# Side chains at the interface: a minibinder for 4-carboxymuconolactone decarboxylase

The starting design is a helical minibinder of 84 residues, and the prediction finds no settled position for it on its target, a bacterial 4-carboxymuconolactone decarboxylase. All structures and binding effects described here are computed, and none has been measured.

Target sequence: MADEPTNARQSFGDIAPHLAEITDKVLFGDVWENPALSARDRSLVTITSLISLYRTNELPFHLKKALDNGITKDEIIATMTHLAFYSGWPTAMSALQIARKVFEDNKA

Starting design: SKFLEFMKETVRFQYEFMKKYNPFFTEELLQKMLDFAEEIVERAGGDEDKAMSAFSDFMFRVQWAKNDEAYDAAEREVLERFFN

In silico complex, binder last:
């Protein structure tokens, strides 16, 4: 597991290498590293934002990152259930279906 | 359709949570909500983003409904907002 932030380079570095470099250095290398919020708390904030805004394309990556940052599967499900009441029931159901697939892919 | 099945599954999810706490969430209400999900999908004409937006707004309004007048208003407001 590399500690280097290469997420944006791997995603769109071929098309937009400078934007990818800035994103990796600033977002993942600086913003995510600010100790005012733990990596765990940042993951919880991030998945909540993606779920609530119905940003389903980015959600699988950040669910995996949340697990890596110590958020459990039960906590993810509880978060999505909680958000049904505030962000919308279909939004939460979509997120739960995505989480199920992410959990199945991470069984190993 | 698979999208309509998703909507109905979501309605049942809300019903199972809400019936424990809100006596207005009866089986009769469940059937009304399932019927309205079908109407939303039909009116959206294959536009799943529009159907999702309308359905989400509907379910948010319904979770607070305590009587038939509040429920009927939720349906009317969704139709007016998204399908007028």
């Amino acid at each position: 597991m590399a500690d280097e932030p290469t997420n944006a380079r791997q995603s769109f570095g071929d098309i937009a290498p400078h934007l990818a470099e800035i994103t990796d250095k600033v977002l993942f290398g600086d913003v995510w590293e600010n100790p005012a919020l733990s990596a765990r708390d940042r993951s919880l904030v991030t998945i909540t934002s993606l779920i609530s805004l119905y940003r389903t394309n980015e959600l699988p990556f950040h669910l995996k990152k949340a697990l890596d940052n110590g958020i459990t599967k039960d906590e993810i499900i509880a978060t999505m259930t909680h958000l049904a009441f505030y962000s919308g029931w279909p939004t939460a159901m979509s997120a739960l279906q995505i989480a199920r697939k992410v959990f199945e892919d991470n069984k190993a | 359709s698979k999208f309509l099945e998703f909507m109905k599954e979501t309605v049942r999810f809300q019903y199972e949570f809400m019936k424990k706490y809100n006596p207005f969430f009866t089986e009769e209400l469940l059937q009304k909500m399932l019927d309205f999900a079908e109407e939303i999908v039909e009116r959206a004409g294959g536009d799943e983003d529009k159907a999702m937006s309308a359905f989400s707004d509907f379910m948010f309004r319904v979770q607070w409904a305590k009587n038939d007048e509040a429920y009927d208003a939720a349906e009317r407001e969704v139709l007016e907002r998204f399908f007028n």

Each round makes substitutions in the parent sequence, meaning the best design so far, and compares the variant with it.

## Round 1: M18Y and M52F

Q: What happens when the binder takes M18Y in helix 1 and M52F in helix 3?

A: Predicted affinity decreases, so the starting design remains the parent sequence. Both substitutions trade a flexible methionine for a rigid aromatic ring, which may be harder to accommodate. Neither design has a reliable placement on the target, and the cost cannot be assigned to either substitution alone.

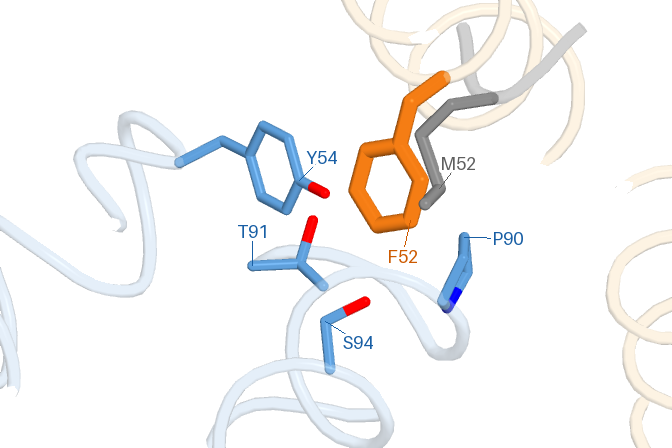
Binder substitution M52F is shown with target Y54, P90, T91 and S94, with the old side chain gray, the new one orange and the target's residues blue. Throughout, dashed lines are the polar contacts of just the one model drawn; some don't hold up in repeat predictions, and the text doesn't count them.

## Round 2: F55L

Q: How does the design respond to F55L in binder helix 3?

A: Computed binding stays about the same, and the substitution is not kept. Leucine preserves the position's hydrophobic character while removing the ring. The binder's placement is still uncertain, leaving no contacts to interpret.

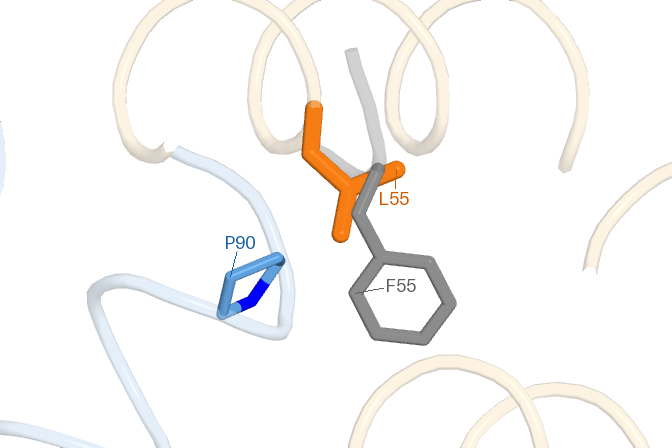
Binder substitution F55L is shown beside target P90.

## Round 3: M59W

Q: What does M59W do in binder helix 3?

A: The variant comes out behind in the prediction and is set aside. Tryptophan is bulkier and less adaptable than methionine, so space here may be limited. That is an inference from chemistry, since neither design docks convincingly.

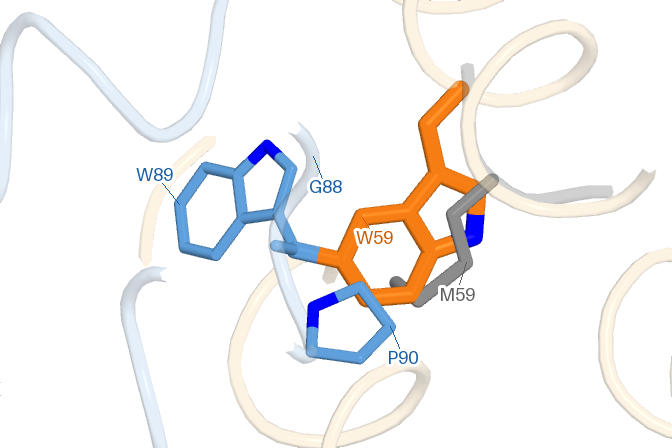
Binder substitution M59W appears with target G88, W89 and P90.

## Round 4: M52V

Q: How does the binder fare with M52V in helix 3?

A: Computed binding goes down, and M52 stays. Valine is shorter, branches close to the backbone and is less suited to a helix. Methionine's reach and flexibility may matter here, though no dependable contacts are available to confirm it.

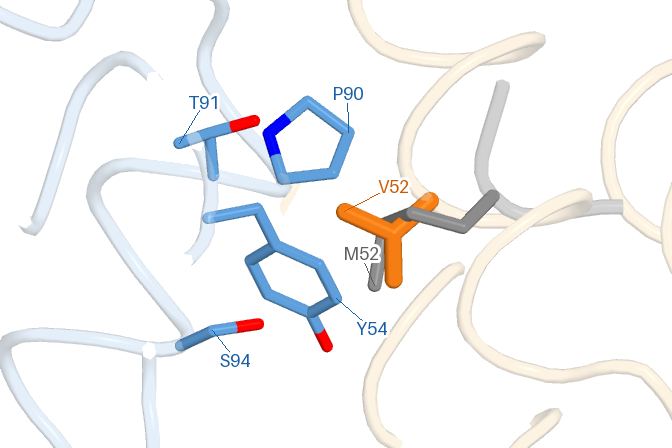
Binder substitution M52V is drawn with target Y54, P90, T91 and S94.

## Round 5: M59T

Q: What follows from M59T in binder helix 3?

A: Predicted affinity increases, and this variant becomes the parent sequence. The binder now takes a well-defined position, with its T59 lying against target W89 and P90 and forming a hydrogen bond to the backbone of W89.

Threonine carries a hydroxyl on a short side chain. It plausibly lets the helix approach the target backbone and bond to it, where methionine or tryptophan would hold the surfaces apart.

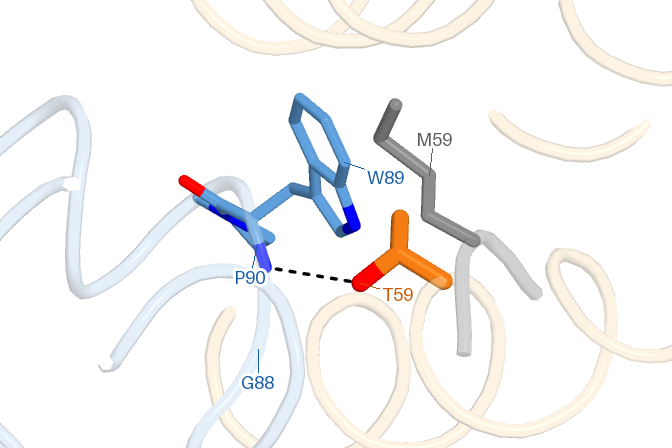
Binder substitution M59T is shown with target G88, W89 and P90.

## Round 6: T59E

Q: What is the effect of T59E at the same binder position?

A: Computed binding goes down sharply, so T59 is retained. The binder loses its defined placement, including the threonine's hydrogen bond and its contacts with target W89 and P90. Glutamate is longer and negatively charged, and it probably fits poorly in a tight space shielded from water.

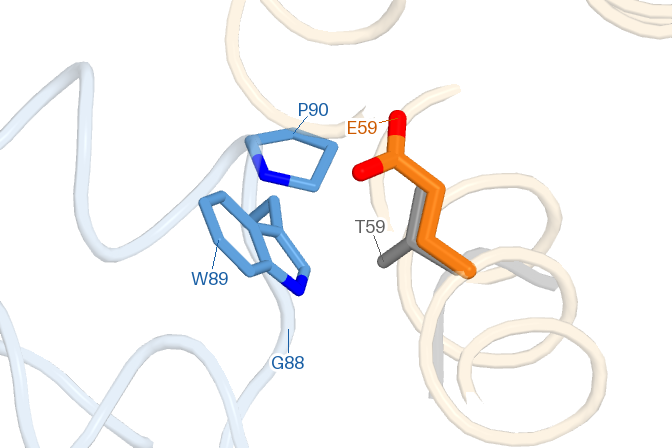
Binder substitution T59E appears beside target G88, W89 and P90.

## Round 7: F13A and Q63M

Q: What happens when F13A in binder helix 1 is paired with Q63M in helix 3?

A: The variant comes out about level in the prediction, and the parent sequence is unchanged. Binder A13 still touches target W89 and M93, as the phenylalanine does. Binder M63 keeps contact with target F85 but lacks glutamine's hydrogen bonds to the F85 backbone and to W89.

Nearby, binder T10 moves from target W89 to M93, binder F6 and S56 lose contact with target P90, and S56 gains a hydrogen bond to the backbone of target T91. The substitutions could each be neutral or could cancel, and this round cannot tell which.

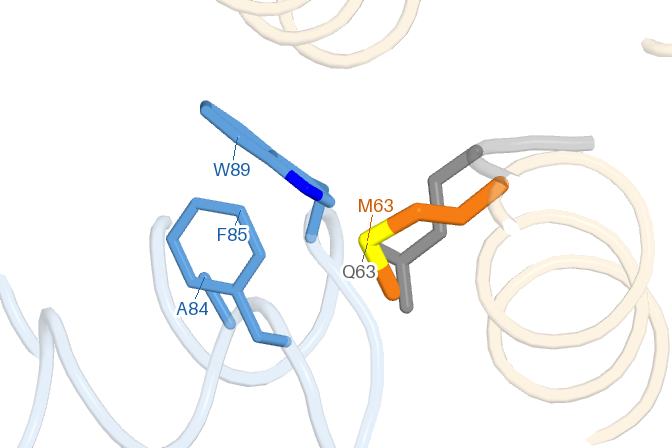
Binder substitution Q63M is drawn with target A84, F85 and W89.

## Round 8: F17W

Q: How does F17W in binder helix 1 compare with the parent sequence?

A: Predicted affinity is essentially unchanged, and F17 stays. Both rings rest against target F85 and W89, and tryptophan also reaches target T81. Meanwhile, binder T10 switches from target W89 to M93, and binder F6 and S56 let go of target P90. There appears to be room for a larger aromatic, but its reach brings no net benefit.

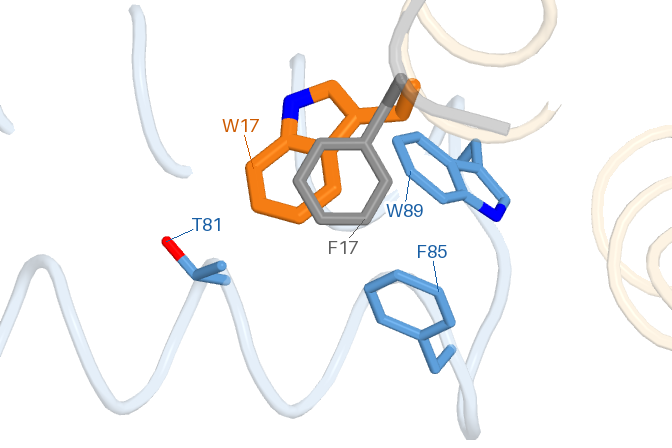
Binder substitution F17W is shown with target T81, F85 and W89.

## Round 9: Q63L

Q: What does Q63L do in binder helix 3?

A: The variant falls far behind in the prediction and is dropped. Binder Q63 lies against target F85 and hydrogen bonds to its backbone and to target W89, whereas the leucine variant has no reliable placement.

Leucine cannot form those bonds. Methionine cannot either, yet it is tolerated alongside F13A, so leucine's branched shape or the difference at binder position 13 may also matter.

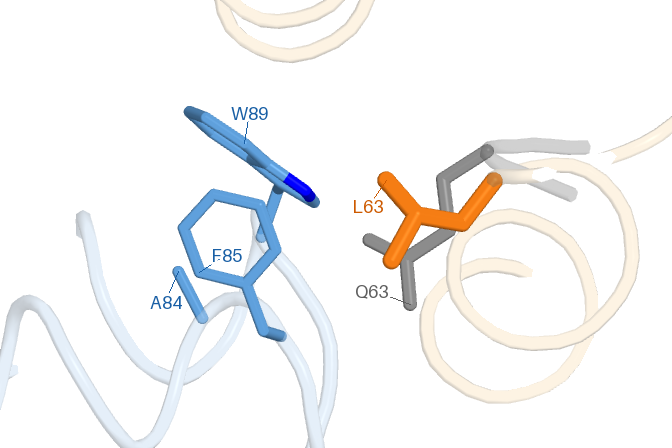
Binder substitution Q63L appears with target A84, F85 and W89.

## Round 10: F6L

Q: How does the design fare with F6L in binder helix 1?

A: Predicted affinity decreases, and the parent sequence keeps F6. Its ring spreads across target P90, M93, S94 and Q97, and with leucine the binder's position becomes uncertain. A broad, flat side chain probably covers this helical surface better than a smaller, branched one.

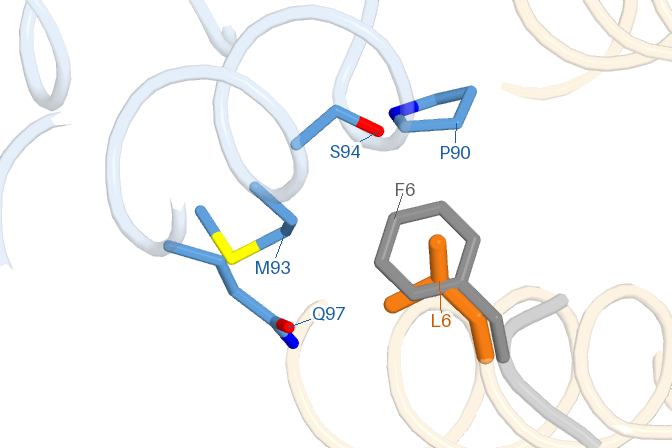
Binder substitution F6L is drawn beside target P90, M93, S94 and Q97.

## Round 11: T10W

Q: What comes of T10W in binder helix 1?

A: Computed binding goes down, so T10 remains. The threonine nestles against target W89 and P90, while the tryptophan variant finds no convincing way to dock. The likely reason is crowding where the two surfaces already meet.

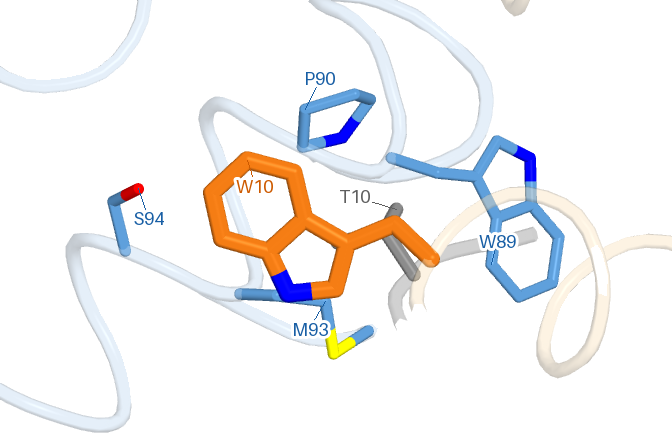
Binder substitution T10W is shown with target W89, P90, M93 and S94.

## Round 12: F13A

Q: What happens when binder helix 1 takes F13A alone?

A: The variant comes out ahead in the prediction, and F13A joins M59T in the parent sequence. Alanine keeps the contacts with target W89 and M93. Binder T10 shifts from target W89 to M93, and binder S56 gains a hydrogen bond to the backbone of target T91. Binder F6 leaves target P90, and binder Q63 loses its bond to target W89.

Removing the ring may let the helices settle more comfortably. The result also suggests that Q63M offsets this benefit in round 7.

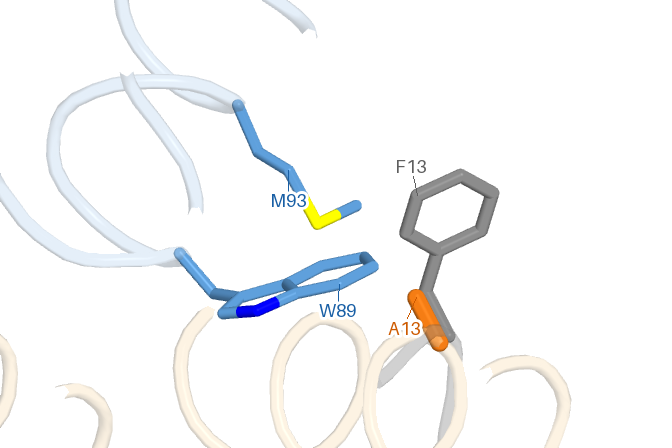
Binder substitution F13A appears beside target W89 and M93.

## Round 13: F6K and Q14V

Q: What is the combined effect of F6K and Q14V in binder helix 1?

A: Predicted affinity decreases steeply, and neither substitution is kept. In the parent sequence, F6 covers target M93, S94 and Q97, and Q14 leans on target W89. The variant cannot be placed reliably. Lysine puts a charge where a hydrophobic ring was, and valine lacks glutamine's reach, so either or both could be responsible.

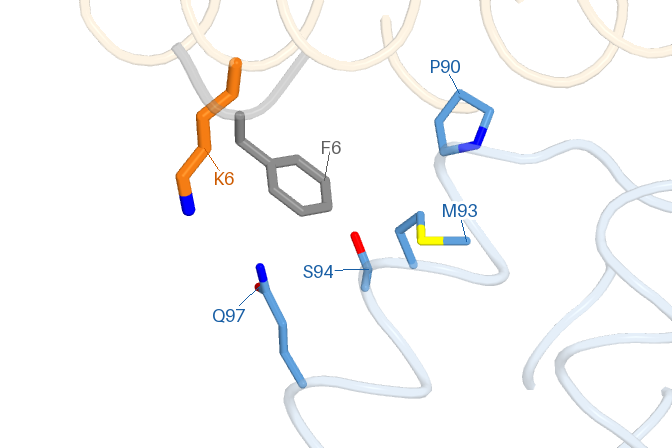
Binder substitution F6K is drawn with target P90, M93, S94 and Q97.

## Round 14: F55L

Q: How does F55L in helix 3 fare in a binder carrying A13 and T59?

A: Computed binding goes up, and L55 enters the parent sequence. Like phenylalanine, it touches target P90. Elsewhere, binder D49 gains contact with target Y54, while binder M7 loses contact with target P90.

The smaller side chain may let helix 3 lean toward the target loop that holds Y54. The same substitution is neutral in round 2, so its value seems to depend on how the rest of the binder sits.

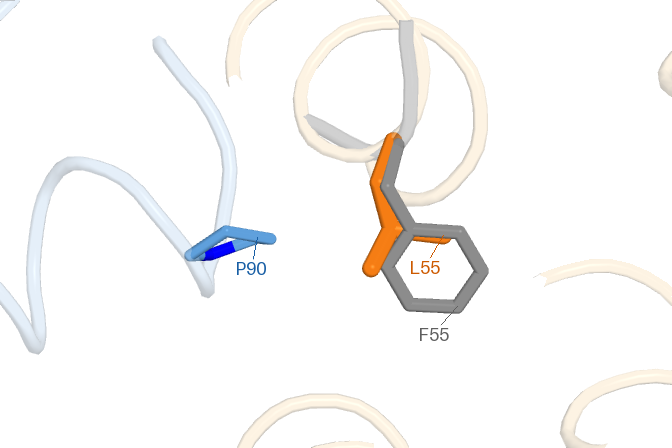
Binder substitution F55L is shown next to target P90.

## Round 15: F6L

Q: What does F6L do in helix 1 of the current parent sequence?

A: The variant comes out behind in the prediction, and F6 stays. Phenylalanine reaches target M93, S94 and Q97, but leucine makes no consistent contact with the target. Together with round 10, this suggests that being hydrophobic is not enough here and that the ring's reach matters.

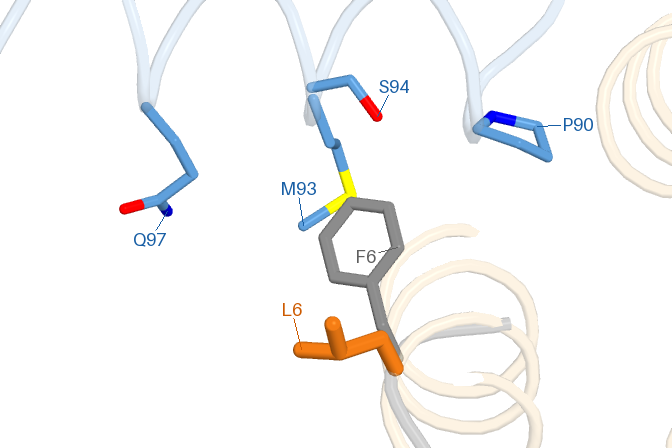
Binder substitution F6L appears with target P90, M93, S94 and Q97.

## Round 16: S53L and T59S

Q: What happens when binder helix 3 takes both S53L and T59S?

A: Predicted affinity increases, and both are carried forward. Binder S53 has no lasting contact with the target, whereas the new leucine meets target L53 and Y54. Binder S59 keeps the hydrogen bond to the backbone of target W89 and now rests against target G88 instead of W89 and P90. Binder S56 adds a hydrogen bond to target T91.

Leucine plausibly extends the hydrophobic interface, while serine preserves the hydroxyl in less space. Neither is tested alone, so the gain belongs to the pair.

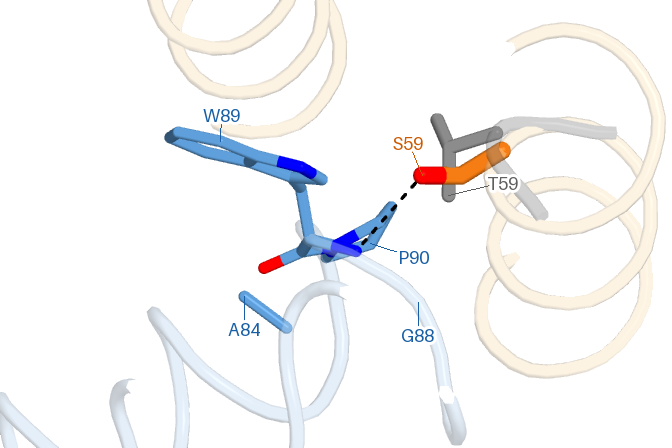
Binder substitution T59S is drawn with target A84, G88, W89 and P90.

## The resulting design

The best design overall is: SKFLEFMKETVRAQYEFMKKYNPFFTEELLQKMLDFAEEIVERAGGDEDKAMLALSDFSFRVQWAKNDEAYDAAEREVLERFFN

It differs from the start by F13A, S53L, F55L and M59S. It comes out far ahead of the starting design in the prediction, and its interface is modelled with confidence.

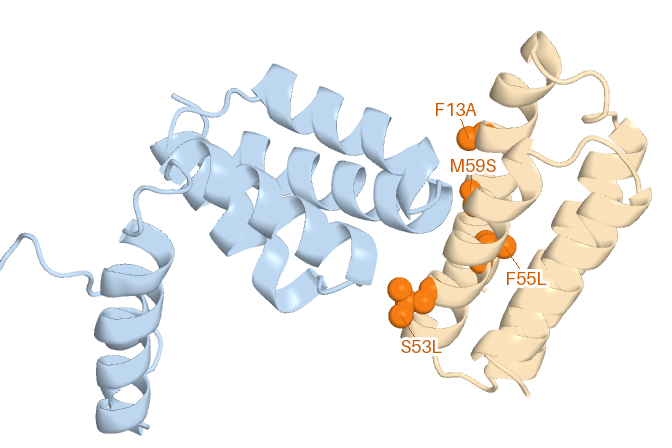
The whole final complex is shown with the target pale blue, the binder pale orange and the side chains that differ from the start as orange spheres.

## What this target wants from a binder

The predictions favor a binder whose helices 1 and 3 close around target W89 and P90, extending toward F85, M93 and Y54.

On binder helix 1, they favor aromatic rings flanking smaller residues. Binder F6 covers target M93, S94 and Q97, and binder F17 meets target F85 and W89, where tryptophan does about as well. Between them, compact T10 and A13 fit against the target, and Q14 touches target W89.

On binder helix 3, they favor a small hydroxyl side chain at position 59, serine or threonine, bonded to the backbone of target W89. Binder S56 bonds to target T91, and binder Q63 to the backbone of target F85. Hydrophobic side chains surround these bonds: binder M52 lies on target Y54, P90 and T91, binder L55 on target P90, and binder F60 on target Y86. Binder L53, tested only with S59, joins D49 against target Y54.

The predictions disfavor long, bulky or negatively charged side chains at binder position 59, tryptophan at 10, valine at 52, and leucine at 6 or 63. Near target W89 and P90, they tend to reward a close fit and hydrogen bonds to the backbone over added bulk.